# Side-chain changes in a minibinder against a Coprococcus acetyltransferase

The target is a GNAT-family acetyltransferase from Coprococcus.

Target sequence: MKGNTNKFMKIHEITPKDYTDLHRLYCQLEDDWTSDIQDMIRVLEEVKDDPHYHLVGIFDDADKLAGTITLSKCLDLTAKARFYYSLENLVIDENYRQQGYGQALMQYVEDYVRRHNGRYVNLTSSIHRTDAHEFYYRIGFPRNYTVGFKKNVVDD

Starting binder sequence: MDDEVERLTRSMTAEQKDKFIERLEKSIARPGLVVINFKAVGVGPDTVYVFTKEEARDLLAWAKELRAEADQ

Predicted structure:
Amino acid sequence: MKGNTNKFMKIHEITPKDYTDLHRLYCQLEDDWTSDIQDMIRVLEEVKDDPHYHLVGIFDDADKLAGTITLSKCLDLTAKARFYYSLENLVIDENYRQQGYGQALMQYVEDYVRRHNGRYVNLTSSIHRTDAHEFYYRIGFPRNYTVGFKKNVVDD
Amino acid sequence: MDDEVERLTRSMTAEQKDKFIERLEKSIARPGLVVINFKAVGVGPDTVYVFTKEEARDLLAWAKELRAEADQ
């Protein structure tokens, strides 16, 4: 490849060696939404062998974790008995933004979903994250397509 | 070309190269960046590499050249 080909992105599953960096990324989403690292680890270990969850990281060429996303396999019996994937917790490290990592990770997601017989992906995004909304539209999510509803069911 | 990508590509059998070329052609035909997984054709770690279309077309041309050499 040309002079910049040694600067490539790699995507693979998150493993325990990545947990500290993964927690750092989650803290960049919003502090009110981030569990403490021990709660994060406990949940990850509970689901580590569950094939419905797919947690991946995108890394730079020095193996530094630059971003992450979680895919959850979901059933849609009305969609020709096929599956879809819910996308959760997409975050790109603040020092890696606007360098193509988000686009690369989403291209991986589309490839993954296609390879695993999924029909579509969906996600929700908090109403105040207008930059994230524009990113999703730019990469092909249609405007004005669906409405999401979220309701807390626990007391705070 | 990245040394690891070059090494993985050279390590493929003829059958693996045929499968790799087919998968790479399909990936290049889709819009956006090109996502490549060598493990899907039986070589290397379960790591996905992401290329621009220019980089992916260069890799495709080289893989076809290596495949043609294997027939000699």
């Amino acid at each position: 490849m040309k002079g910049n080909t040694n600067k490539f992105m790699k995507i693979h599953e998150i493993t325990p060696k990545d947990y500290t960096d993964l927690h750092r990324l989650y803290c960049q989403l919003e502090d009110d939404w981030t569990s403490d690292i021990q709660d994060m680890i406990r949940v990850l270990e509970e689901v580590k062998d569950d094939p419905h969850y797919h947690l991946v990281g995108i890394f730079d060429d020095a193996d530094k974790l630059a971003g992450t996303i979680t895919l959850s396999k979901c059933l849609d019996l009305t969609a020709k008995a096929r599956f879809y994937y819910s996308l959760e917790n997409l975050v790109i490290d603040e020092n890696y933004r606007q360098q193509g990592y988000g686009q690369a990770l989403m291209q991986y997601v589309e490839d993954y979903v296609r390879r695993h017989n999924g029909r579509y992906v969906n996600l929700t995004s908090s109403i105040h994250r207008t930059d994230a909304h524009e990113f999703y539209y730019r990469i092909g999510f249609p405007r004005n397509y669906t409405v999401g509803f979220k309701k807390n069911v626990v007391d705070d | 070309m990245d040394d690891e990508v070059e090494r993985l590509t050279r390590s493929m059998t003829a059958e693996q190269k045929d499968k790799f070329i087919e998968r790479l052609e399909k990936s290049i035909a889709r819009p956006g960046l090109v996502v490549i997984n060598f493990k899907a054709v039986g070589v290397g770690p379960d790591t996905v590499y992401v290329f621009t279309k220019e980089e992916a077309r260069d890799l495709l041309a080289w893989a076809k050249e290596l495949r043609a050499e294997a027939d000699q």

All structures, and all verdicts on whether a change strengthens, weakens or maintains binding, are computed rather than measured.

## Trial 1: p.Val48Ser

Val48, in the binder's second strand, forms a backbone hydrogen bond with target Ile11 and rests against target Tyr108. With serine here, the binder is predicted to bind much more tightly, and this variant becomes the working design.

Ser48 keeps both interactions. Elsewhere, binder Asn37 gains contact with target Arg115, while binder Val50 loses contact with target Ile11. A small polar side chain may suit this strand edge better, but the contacts do not explain so large a gain.

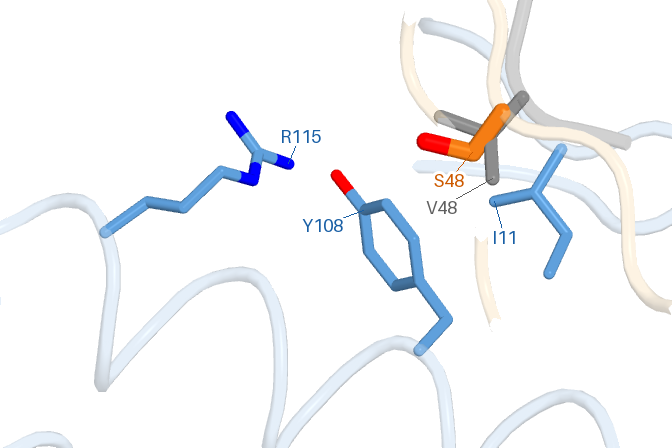
The p.Val48Ser change, with the old side chain in gray, the new one in orange, and target Ile11, Tyr108 and Arg115 in blue. The close-ups each come from a single predicted structure, whose polar contacts are dashed; a bond that most other predictions lack is treated as absent in the text.

## Trial 2: p.Val35Arg

Val35, in the binder's first strand, lies against Gln107, Tyr108 and Asp111 of a target helix. The arginine variant underperforms the working design by a wide margin in silico and is dropped.

Arg35 touches the same residues and forms a salt bridge with target Asp111, but it also approaches the positively charged target Arg115. Binder Leu33 loses contact with target Gln103. Added bulk and charge repulsion probably outweigh the new ion pair.

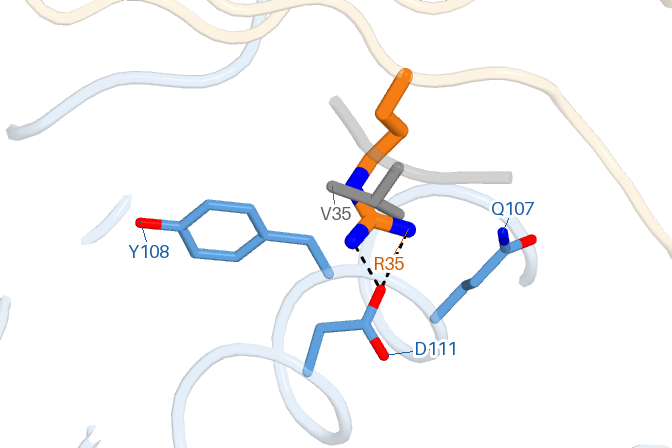
The p.Val35Arg change beside target Gln107, Tyr108 and Asp111.

## Trial 3: p.Pro31Trp

Pro31 sits in a binder loop and only grazes target Gln107. Tryptophan is predicted to impair binding severely, so proline stays.

Trp31 makes fuller contact with Gln107, but its neighbours lose out. Binder Arg30 parts from target Arg114, and binder Leu33 loses both its contact with target Gln103 and its backbone hydrogen bond to Gln107. Proline's rigid ring may hold the loop in a shape that supports these interactions.

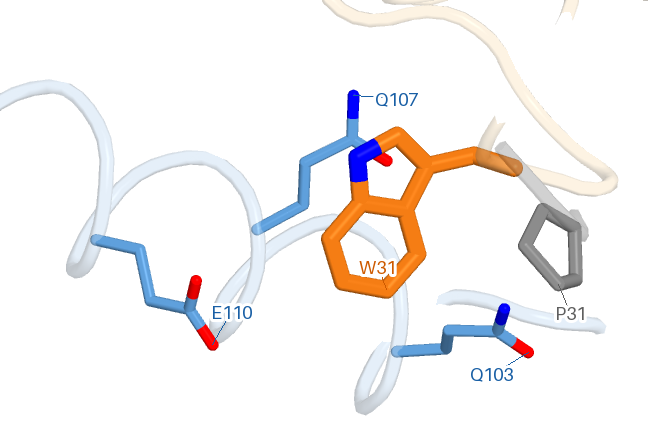
The p.Pro31Trp change near target Gln103, Gln107 and Glu110, with the old binder superimposed on the new pose.

## Trial 4: p.Gly32Leu

Gly32, next along the binder loop, also brushes target Gln107. The leucine variant is predicted to bind far more weakly and is set aside.

It cannot be placed reliably on the target, so its contacts are unknown. Glycine permits backbone angles that other residues adopt poorly, and the loop may depend on that freedom.

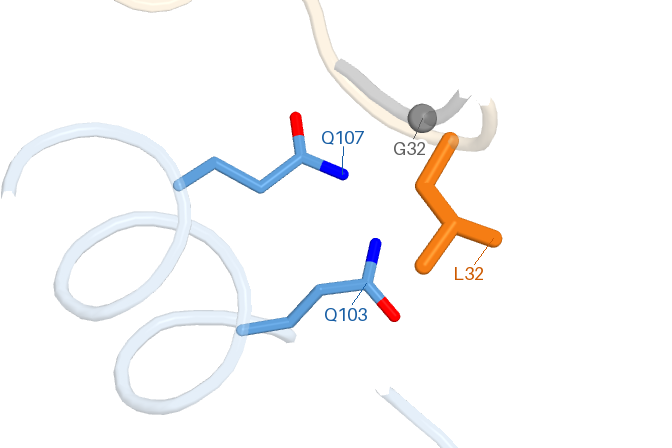
The p.Gly32Leu change with target Gln103 and Gln107.

## Trial 5: p.Tyr49Asn

In the working design, Tyr49 of the second strand lies against target Lys10. Asparagine underperforms in silico, and tyrosine is retained.

Asn49 hydrogen-bonds to Lys10, and binder Asp2 gains a salt bridge to the same lysine. These polar interactions compete with water, and they apparently do not replace a broad aromatic surface.

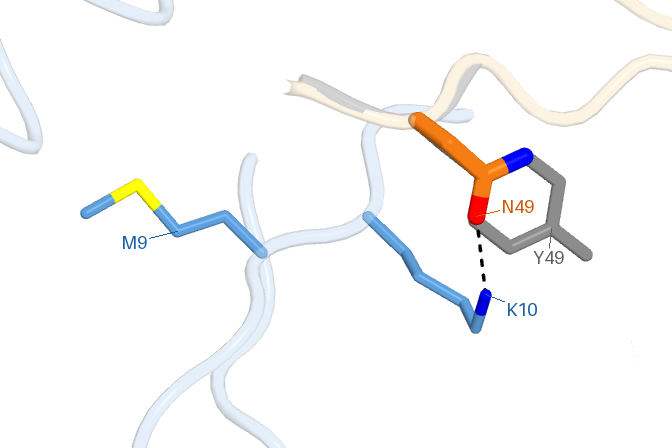
The p.Tyr49Asn change beside target Met9 and Lys10.

## Trial 6: p.Phe51Ala

Phe51, in the binder's second strand, has no consistent contact with the target. Alanine is predicted to improve binding and joins Ser48 in the working design.

Ala51 touches target Phe8, and so now do binder Val5, Tyr49 and Glu55, although binder Asn37 loses target Arg115. Removing the binder's ring probably opens a recess in which the target's ring can settle.

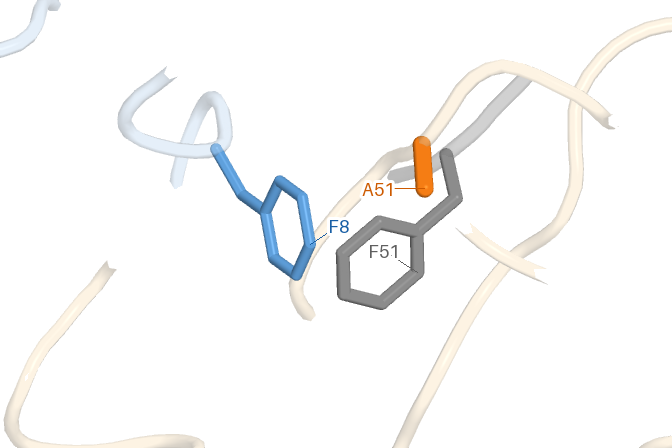
The p.Phe51Ala change next to target Phe8.

## Trial 7: p.Gly32Asn

Binder loop residue Gly32 still makes only glancing contact with target Gln107. With asparagine in its place, the binder is predicted to bind more weakly, so glycine remains.

Asn32 just reaches target Gln103 and Gln107. Binder Met1 gains a backbone hydrogen bond with target Asn4, but the one from binder Leu33 to Gln107 disappears. Since both a polar and a hydrophobic replacement fare worse, the loop probably needs glycine's flexibility or small size.

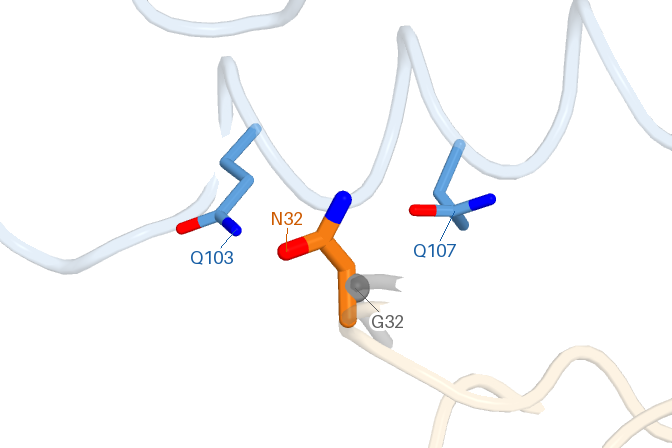
The p.Gly32Asn change with target Gln103 and Gln107.

## Trial 8: p.Arg30Ala

Arg30, in the same binder loop, rests against target Arg114 although both are positively charged. The alanine variant underperforms in silico and is not kept.

Ala30 has no lasting contact with the target. The surface supplied by the long arginine side chain seems to be worth more than relief from repulsion.

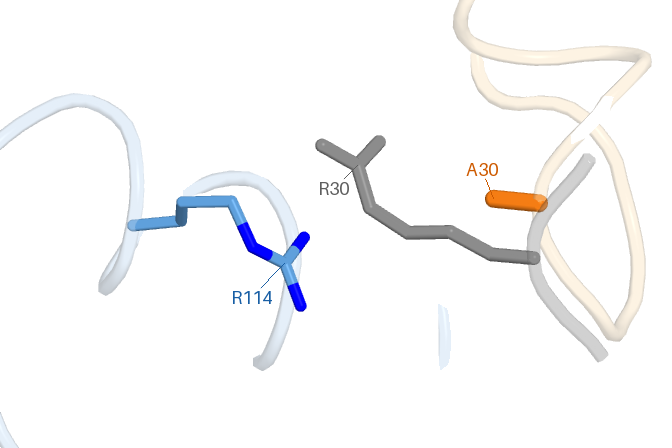
The p.Arg30Ala change near target Arg114.

## Trial 9: p.Glu55Gln

Glu55, in the binder's third helix, touches target Phe8. Glutamine leaves predicted binding essentially unchanged, and the working design keeps glutamate.

Gln55 preserves the Phe8 contact, which suggests that the negative charge contributes little here.

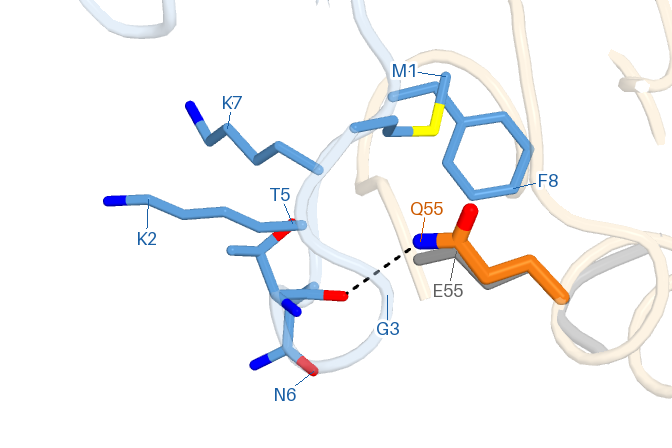
The p.Glu55Gln change among N-terminal target residues, including Asn6, Lys7 and Phe8.

## Trial 10: p.Glu55Asp

This change keeps the charge of binder Glu55 but shortens the side chain that meets target Phe8. The variant performs about as well as the working design in silico and is not adopted.

Asp55 instead contacts target Asn6 and hydrogen-bonds to the backbone of target Lys7, while binder Ile36 and Leu59 now reach Phe8. The exchanged contacts may roughly balance.

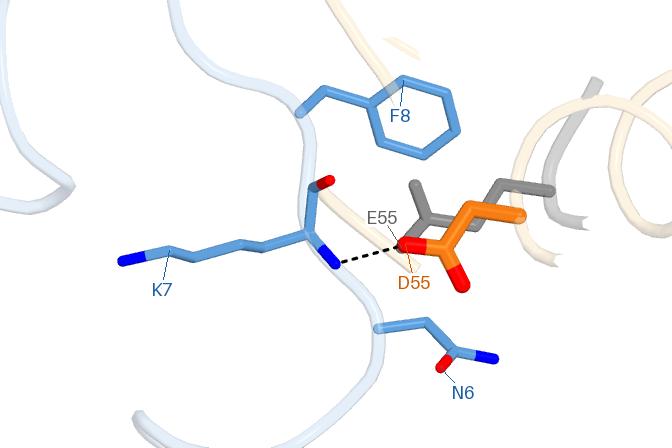
The p.Glu55Asp change beside target Asn6, Lys7 and Phe8.

## Trial 11: p.Tyr49Asn

The change from trial 5 recurs with Ala51 present, where binder Tyr49 touches target Phe8 as well as Lys10. Here it is predicted to impair binding greatly, and tyrosine stays.

Asn49 reaches both residues and hydrogen-bonds to Lys10, while binder Leu33 loses its packing against target Gln107. The larger penalty may arise because the tyrosine ring now helps enclose Phe8. The cost of a change can thus depend on its neighbours.

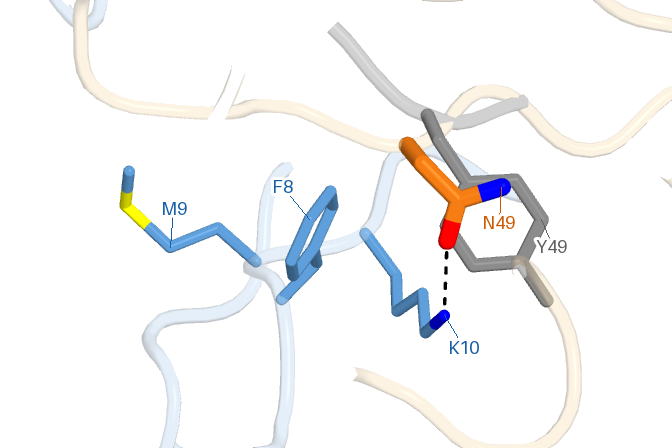
The p.Tyr49Asn change with target Phe8, Met9 and Lys10.

## Trial 12: p.Val50Gln

Val50, in the binder's second strand, pairs its backbone with target Met9 and contacts target Ala104. The glutamine variant is predicted to bind much more weakly and is discarded.

No dependable bound arrangement emerges. Valine favors strand geometry and suits a nonpolar neighbour, so a longer polar side chain could disturb both pairing and packing.

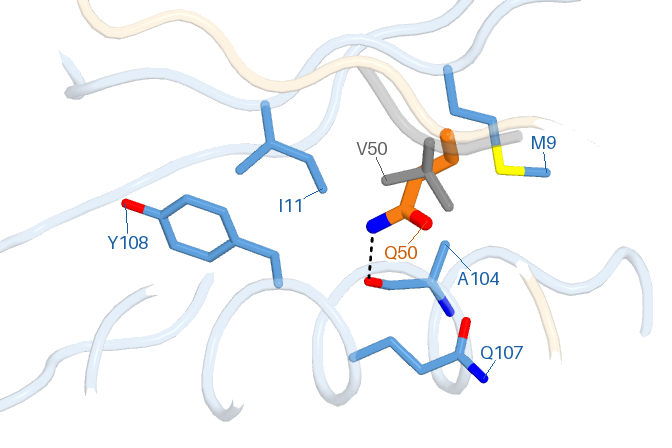
The p.Val50Gln change with target Met9, Ile11, Ala104, Gln107 and Tyr108.

## Trial 13: p.Val35Trp

Binder Val35 still meets target Gln107, Tyr108 and Asp111 from the first strand. Tryptophan underperforms heavily in silico, leaving valine in place.

Trp35 retains Gln107 and Tyr108 but loses Asp111. As with arginine at this position, binder Arg30 and Leu33 lose their respective contacts with target Arg114 and Gln103. Both results suggest that a large side chain displaces the nearby binder loop from the target helix.

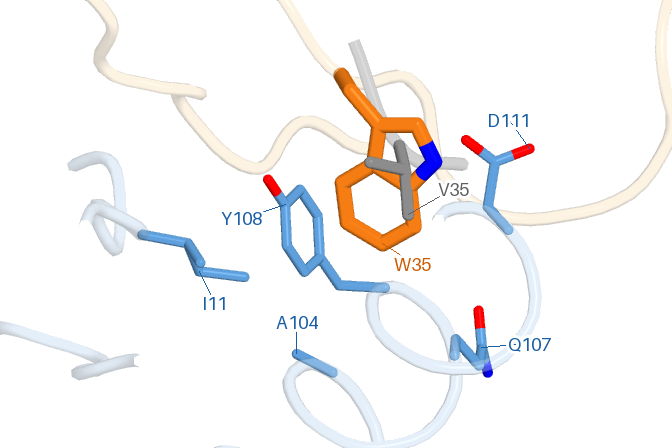
The p.Val35Trp change with target Ile11, Ala104, Gln107, Tyr108 and Asp111.

## Trial 14: p.Glu55Val

Binder Glu55, which borders target Phe8, is exchanged for a branched nonpolar residue. Predicted binding is about the same, so the working design stands.

Val55 keeps the Phe8 contact, and binder Ile36 also reaches that ring. This position appears to tolerate acidic, neutral polar and hydrophobic side chains alike.

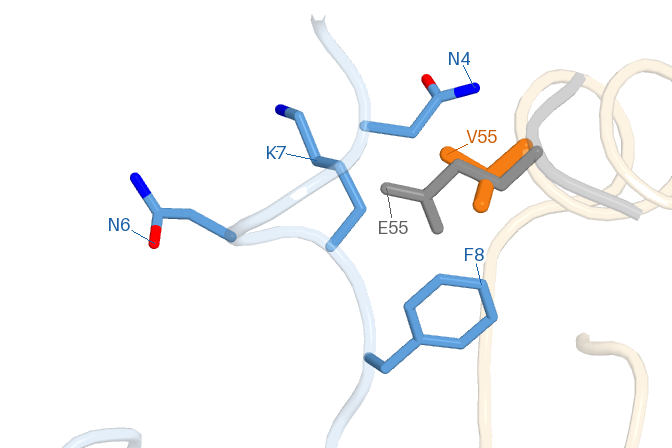
The p.Glu55Val change near target Asn4, Asn6, Lys7 and Phe8.

## Trial 15: p.Trp62Phe

Trp62, in the binder's third helix, makes no persistent contact with the target. Phenylalanine roughly matches it in silico and is not carried forward.

Phe62 likewise has no regular target partner, though binder Ile36 gains contact with target Phe8. A conservative swap outside the interface probably disturbs little.

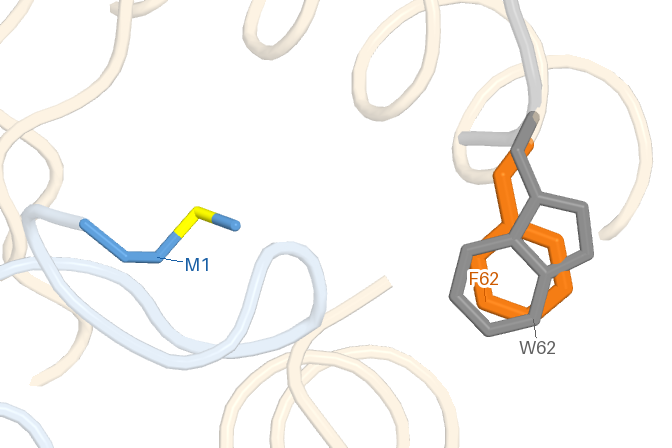
The p.Trp62Phe change, shown with target Met1.

## Trial 16: p.Arg30Lys

Binder loop residue Arg30, lying against target Arg114, is replaced by another positive residue. Lysine is predicted to impair binding, so arginine is kept.

Lys30 stays close to the charge of Arg114 but no longer nestles against it. Taken with the alanine result, this suggests that arginine's reach and flat guanidinium group matter more than its charge.

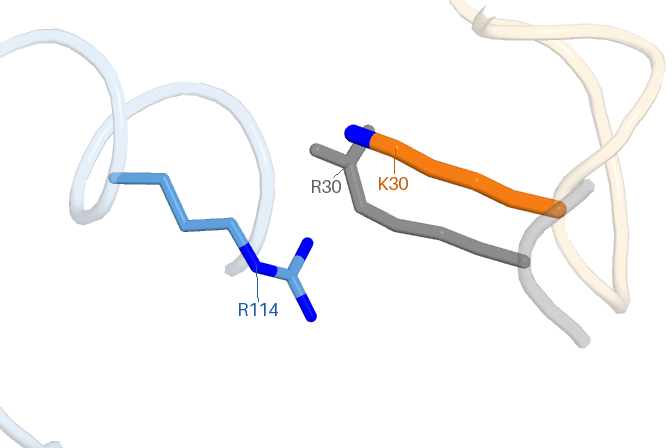
The p.Arg30Lys change near target Arg114.

## The final design and what the target favors

The best design of the series is p.Val48Ser/p.Phe51Ala. It is predicted to bind much more tightly than the starting binder, and its interface is modelled with confidence.

Final binder sequence: MDDEVERLTRSMTAEQKDKFIERLEKSIARPGLVVINFKAVGVGPDTSYVATKEEARDLLAWAKELRAEADQ

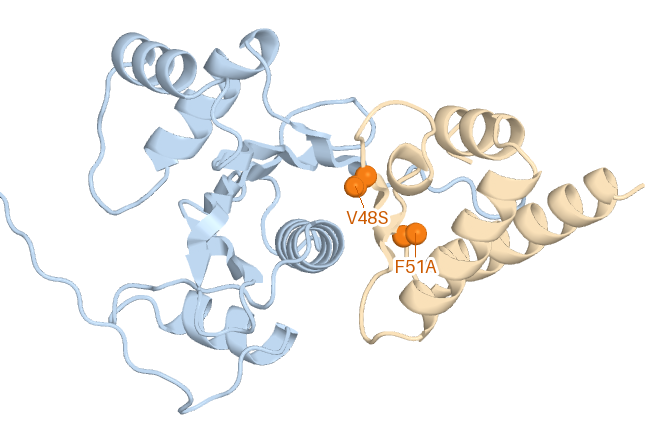
The whole final complex, with the target in pale blue, the binder in pale orange, and the side chains of binder Ser48 and Ala51 as orange spheres.

The predictions favor a binder strand that pairs with target Ile11 and Met9 through positions 48 and 50. Along this strand they prefer a small polar serine at 48, an aromatic tyrosine at 49 against target Phe8 and Lys10, a nonpolar valine at 50 against target Ala104, and a small alanine at 51, which seems to leave room for Phe8.

Against the target helix, they favor a compact valine at binder position 35 and a loop that keeps Arg30, Pro31 and Gly32, with Leu33 touching target Gln103, Ala104 and Gln107. Binder positions 55 and 62 tolerate the changes tried.

The predictions disfavor bulky residues at binder positions 31 and 35, loss of glycine at 32, shorter side chains at 30, and polar amides at 49 and 50. In these models, a new salt bridge or hydrogen bond does not make up for a poorer fit.